Designing a nanobody against a SAM domain-containing protein

An asparagine projects from a helix at the center of this binding site, offering an amide that can both donate and accept hydrogen bonds. It belongs to the target, a eumetazoan SAM domain-containing protein, of which the sequence here may be a single domain.

Target sequence: MASSGSDMSFWIGFFKEAGIPAGDAANYAVTFSDNRITRSMLLDLNKEYLNDMGITILGDVIAILKHSKTVFNQVPE

Starting nanobody: EVQLQASGGGFVQPGGSLRLSCAASGSISSLSAVGWFRQAPGKEREFVSAIRLPPRDTSYYADSVKGRFTISRDNSKNTVYLQMNSLRAEDTATYYCAPLGSPKLRLSDDYWGQGTQVTVSS

Numbering runs sequentially along each chain rather than by an antibody scheme. The asparagine is target N27, and the backbone of the nanobody's CDR3 loop hydrogen-bonds to it. CDR1 and CDR2 meet target V30 and D34, while aromatic framework residues cover target M8, I12, A22, G23 and A26.

Each mutant carries one mutation in the parent, meaning the best nanobody so far. All structures and binding effects here are computational predictions that only experiments could confirm.

1. L to R at position 107, in CDR3, is predicted to bind worse. Leucine lies against target G23 and N27, and its backbone hydrogen-bonds to target D24. Arginine trades these contacts for a salt bridge to D24, apparently a poor exchange, and binder P103 loses some packing too.

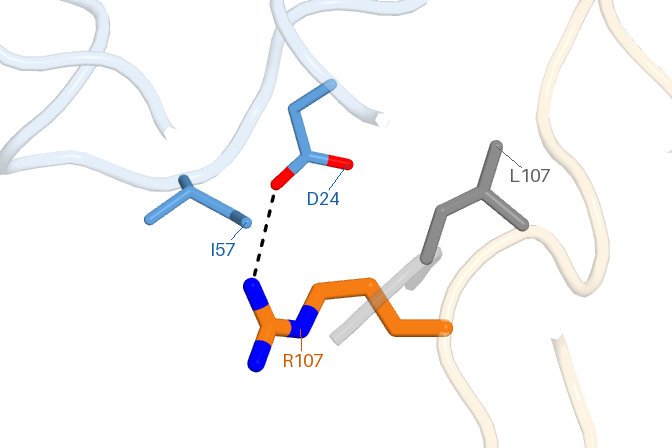
L (gray) to R (orange) at position 107, with the parent overlaid on the new pose and target D24 and I57 in blue. Only one of the repeated predictions is pictured each time, with dashes for its possible hydrogen bonds; the description keeps to bonds found in a majority of the models.

2. L to G at position 107 ranks lower than the parent. With no side chain, this position keeps no steady contact, and binder P103 again slips from target Y28 and T31. Glycine's flexibility may also loosen the loop.

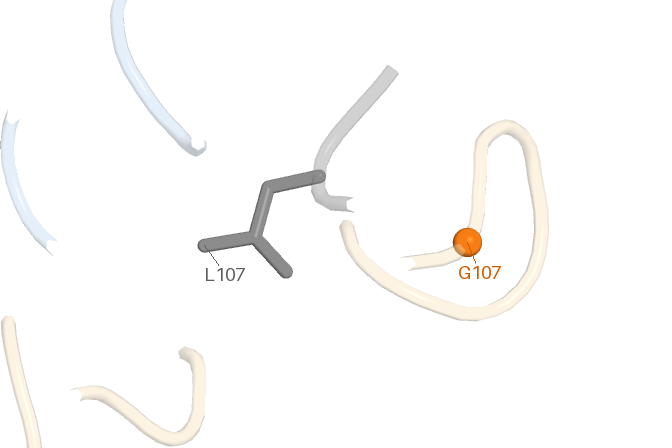
L to G at position 107, with the parent overlaid and no target residue near enough to draw.

3. With L to T at position 107, predicted affinity decreases. Threonine only grazes target D24, and binder L105 loses its backbone hydrogen bond to target N27. This short, branched side chain seems unable to reach the surface that leucine covers.

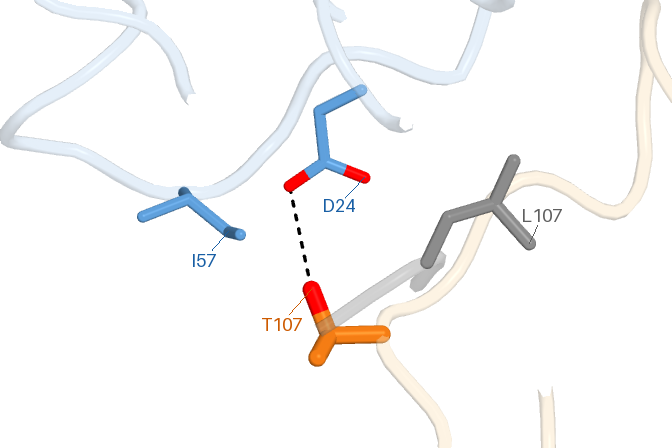
L to T at position 107, with the parent overlaid, beside target D24 and I57.

4. R to G at position 106, in CDR3, is predicted to be harmful. Arginine rests against target I57, a reminder that a long charged side chain can also supply packing. Glycine merely brushes target D24, and the bond from binder L105 to target N27 disappears. A new salt bridge between binder R56 and target D34 evidently does not compensate.

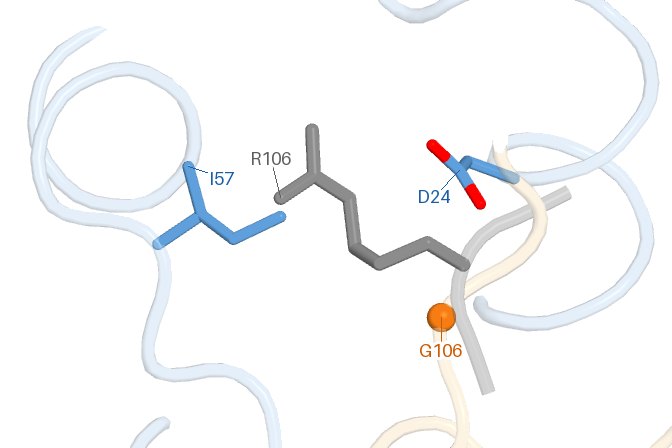
R to G at position 106, with target D24 and I57.

5. S to N at position 102, in CDR3, is predicted to bind better, and this mutant becomes the parent. Both residues hydrogen-bond to target N27 through their backbone, so the contacts do not explain the gain. Asparagine may suit the loop's local shape.

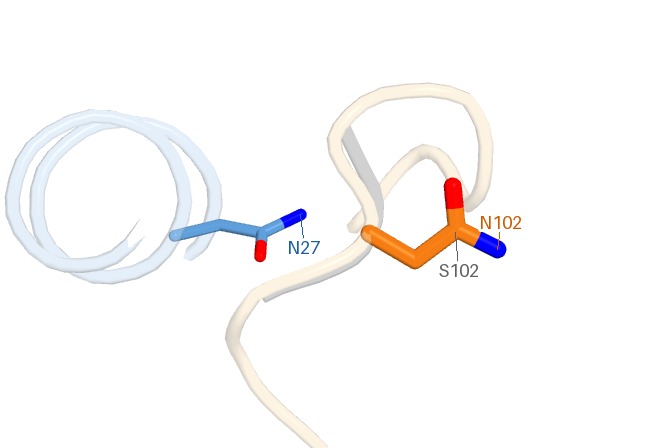
S to N at position 102, beside target N27.

6. P to H at position 103, in CDR3, is expected to give a weaker binder than the new parent. Proline nestles among target Y28, T31 and G54, whereas histidine retains only G54. Proline's compact ring probably fits this spot while also stiffening the loop.

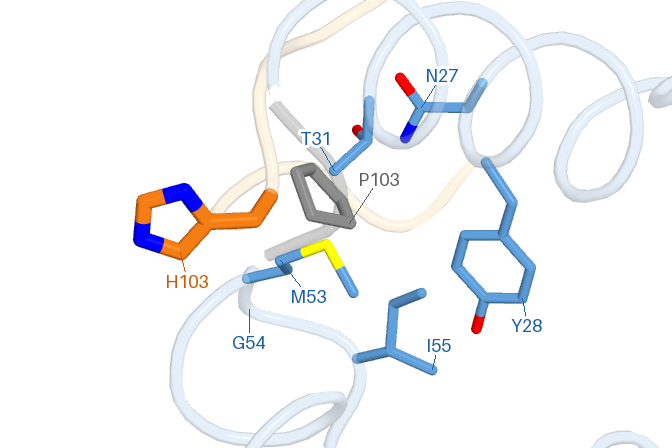
P to H at position 103, with target residues including Y28, T31 and G54.

7. P to D at position 103 ranks far lower. Aspartate scarcely reaches target G54, and the nanobody shifts. Binder N102 and L105 lose their backbone bonds to target N27, and binder R106 leaves target I57. Placing a charge where a nonpolar ring fits appears to unsettle the surrounding loop.

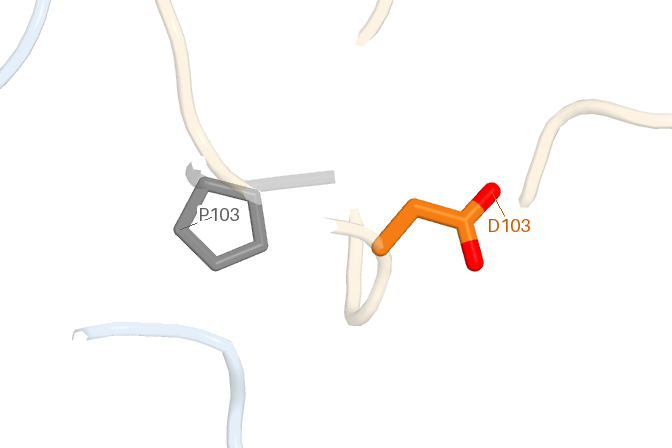
P to D at position 103, with the parent overlaid and no target residue near enough to draw.

8. L to M at position 107 is predicted to be harmless but brings no clear gain, so leucine stays. Methionine preserves the packing against target G23 and N27 and the backbone bond to target D24, although binder L105 loses its bond to N27. A hydrophobic side chain of similar size seems sufficient.

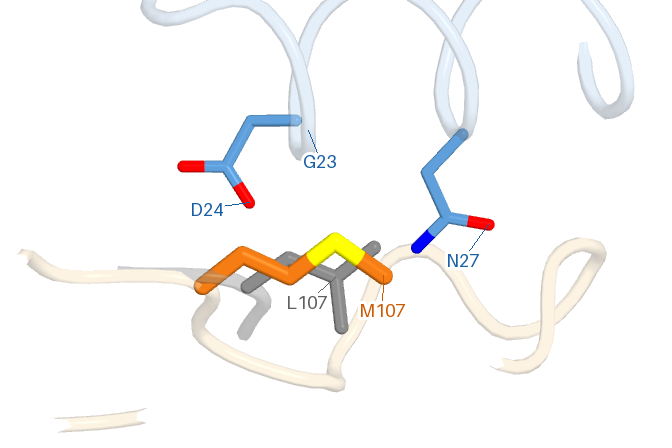
L to M at position 107, with target G23, D24 and N27.

9. L to V at position 100, in CDR3, is predicted to bind much worse. Leucine spans target A26, N27 and V30, but valine reaches only A26. Although equally nonpolar in character, valine is probably too short to bridge adjacent turns of the helix.

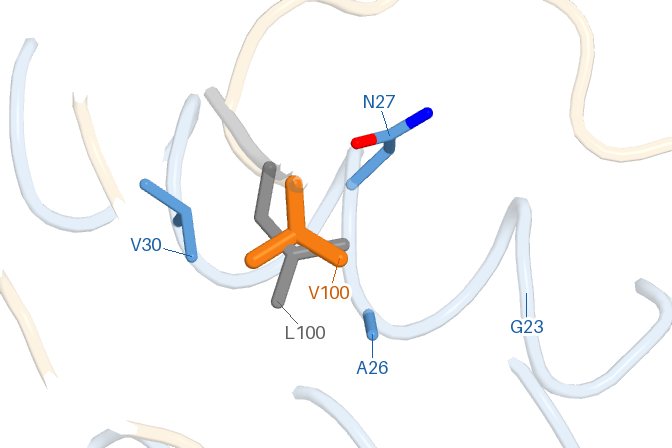
L to V at position 100, with target G23, A26, N27 and V30.

10. N to R at position 102 ranks lower. The backbone bond to target N27 persists, so the contacts again offer no explanation. Serine, asparagine and arginine all make this bond, yet the predictions prefer asparagine.

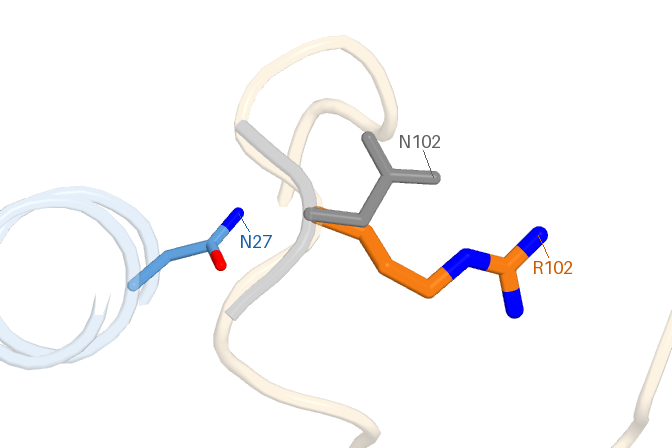
N to R at position 102, beside target N27.

11. With L to K at position 107, predicted affinity decreases sharply. Lysine still touches target G23 and forms a salt bridge to target D24, but gives up the packing against N27 and the backbone bond to D24. Binder L105 and R106 lose contacts as well. As with arginine, charge pairing here seems a poor substitute for a hydrophobic fit.

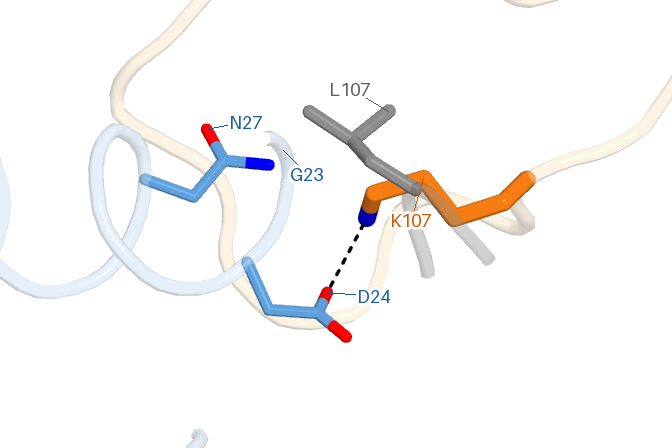
L to K at position 107, with target G23, D24 and N27.

12. R to T at position 56, in CDR2, ranks about level with the parent and is not kept. Arginine hydrogen-bonds to target S33 but sits near the like charge of target R36. Threonine makes no lasting contact, so lost bonding and relieved repulsion may cancel.

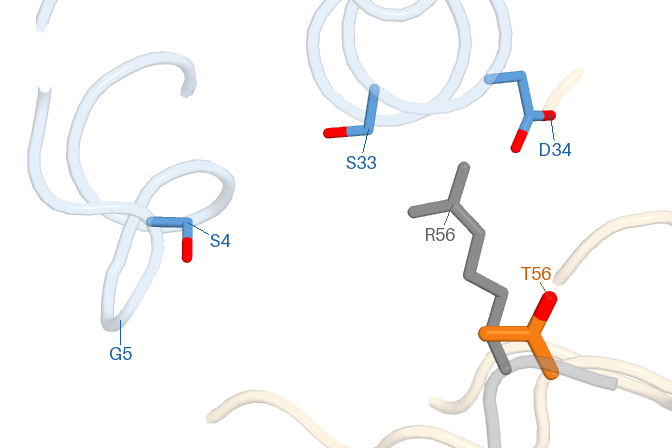
R to T at position 56, with target S4, G5, S33 and D34.

13. S to R at position 108, in CDR3, is expected to give a stronger binder and is carried forward. Serine hardly meets target D24. Arginine lies along target P21 and D24 and forms salt bridges to target D24 and D60, while binder L107 gains a backbone-to-backbone bond with D24. The likely advantage is that arginine reaches this acidic patch with the neighboring leucine's packing intact.

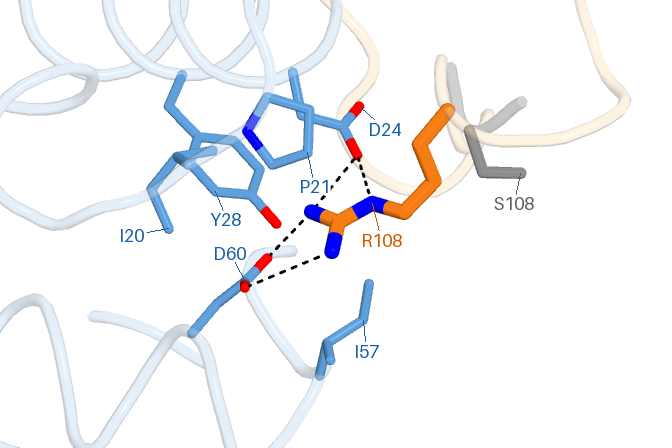
S to R at position 108, with target residues including P21, D24 and D60.

14. S to R at position 32, in CDR1, leaves predicted affinity about unchanged, and the parent keeps serine. A hydrogen bond to target D34 becomes a salt bridge, but binder L107 loses its backbone-to-backbone bond with target D24. These changes may offset each other.

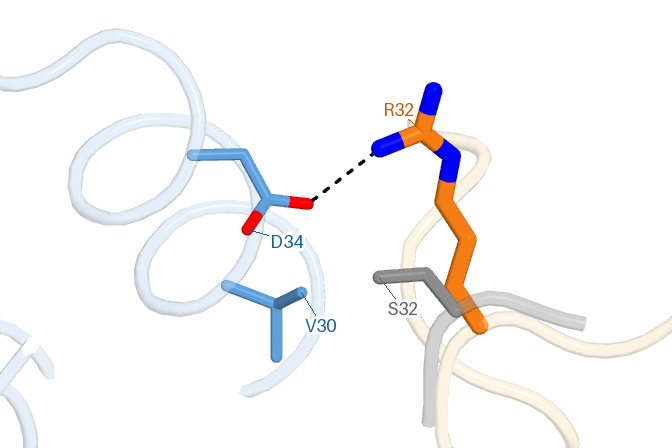
S to R at position 32, with target V30 and D34.

15. K to Y at position 104, in CDR3, is predicted to bind about as well as the parent and is not adopted. Tyrosine settles against target G54, which lysine only skims, but binder P103 loses contact with target T31 and I55. Packing seems to be redistributed rather than improved.

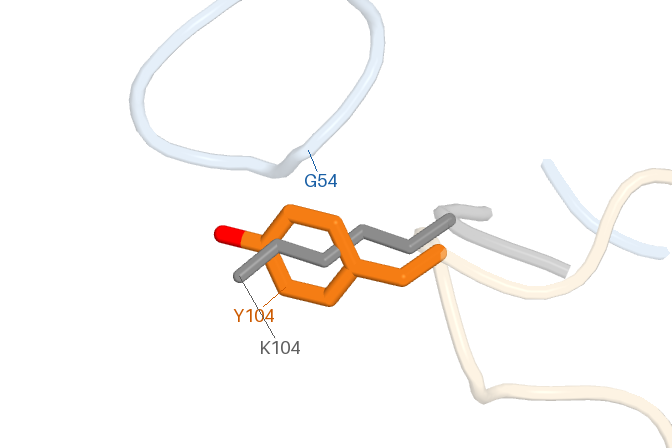
K to Y at position 104, beside target G54.

16. L to I at position 100 is predicted to be harmful. Isoleucine holds target A26 and V30 but misses N27. Binder S32 also loses its bond to target D34, and binder P103 loses some packing. Like valine, isoleucine branches next to the backbone, which suggests that shape matters here as well as size.

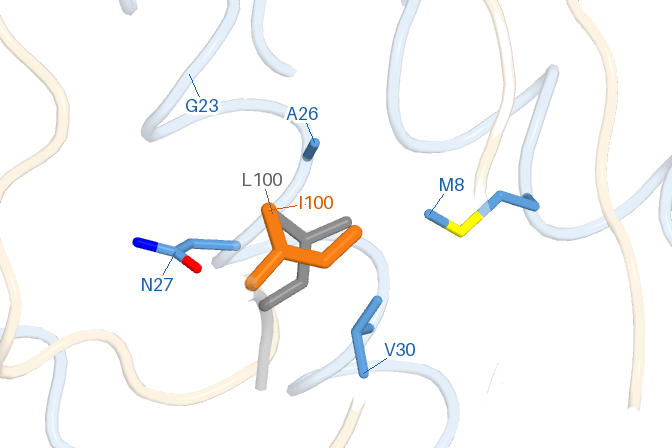
L to I at position 100, with target residues including A26, N27 and V30.

The best design combines S to N at position 102 with S to R at position 108. It is predicted to bind better than the starting nanobody, with moderate confidence in the modelled interface.

Final nanobody: EVQLQASGGGFVQPGGSLRLSCAASGSISSLSAVGWFRQAPGKEREFVSAIRLPPRDTSYYADSVKGRFTISRDNSKNTVYLQMNSLRAEDTATYYCAPLGNPKLRLRDDYWGQGTQVTVSS

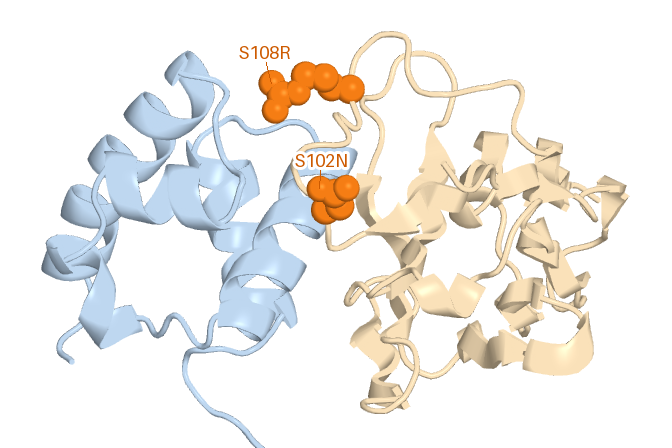
The final complex, with the target pale blue, the nanobody pale orange, and its N102 and R108 side chains as orange spheres.

The predictions favor a binder whose CDR3 carries the interface, presenting the backbone of positions 101, 102 and 105 to target N27 and surrounding it with well-fitted nonpolar side chains. That means leucine at 100, proline at 103, and leucine or methionine at 107. They also favor asparagine at 102, arginine at 106 against target I57, and arginine at 108 to pair with target D24 and D60. Binder positions 32, 56 and 104 each tolerate the one substitution tried. Binder A33, F37, F47, R52, Y60 and W112 complete the interface but remain untested.

The changes to avoid, by these predictions, are valine or isoleucine at 100, arginine at 102, histidine or especially aspartate at 103, glycine at 106, and small or positively charged residues at 107. This target appears to reward positive charge where it adds to existing hydrophobic packing, and to penalize it where it replaces that packing.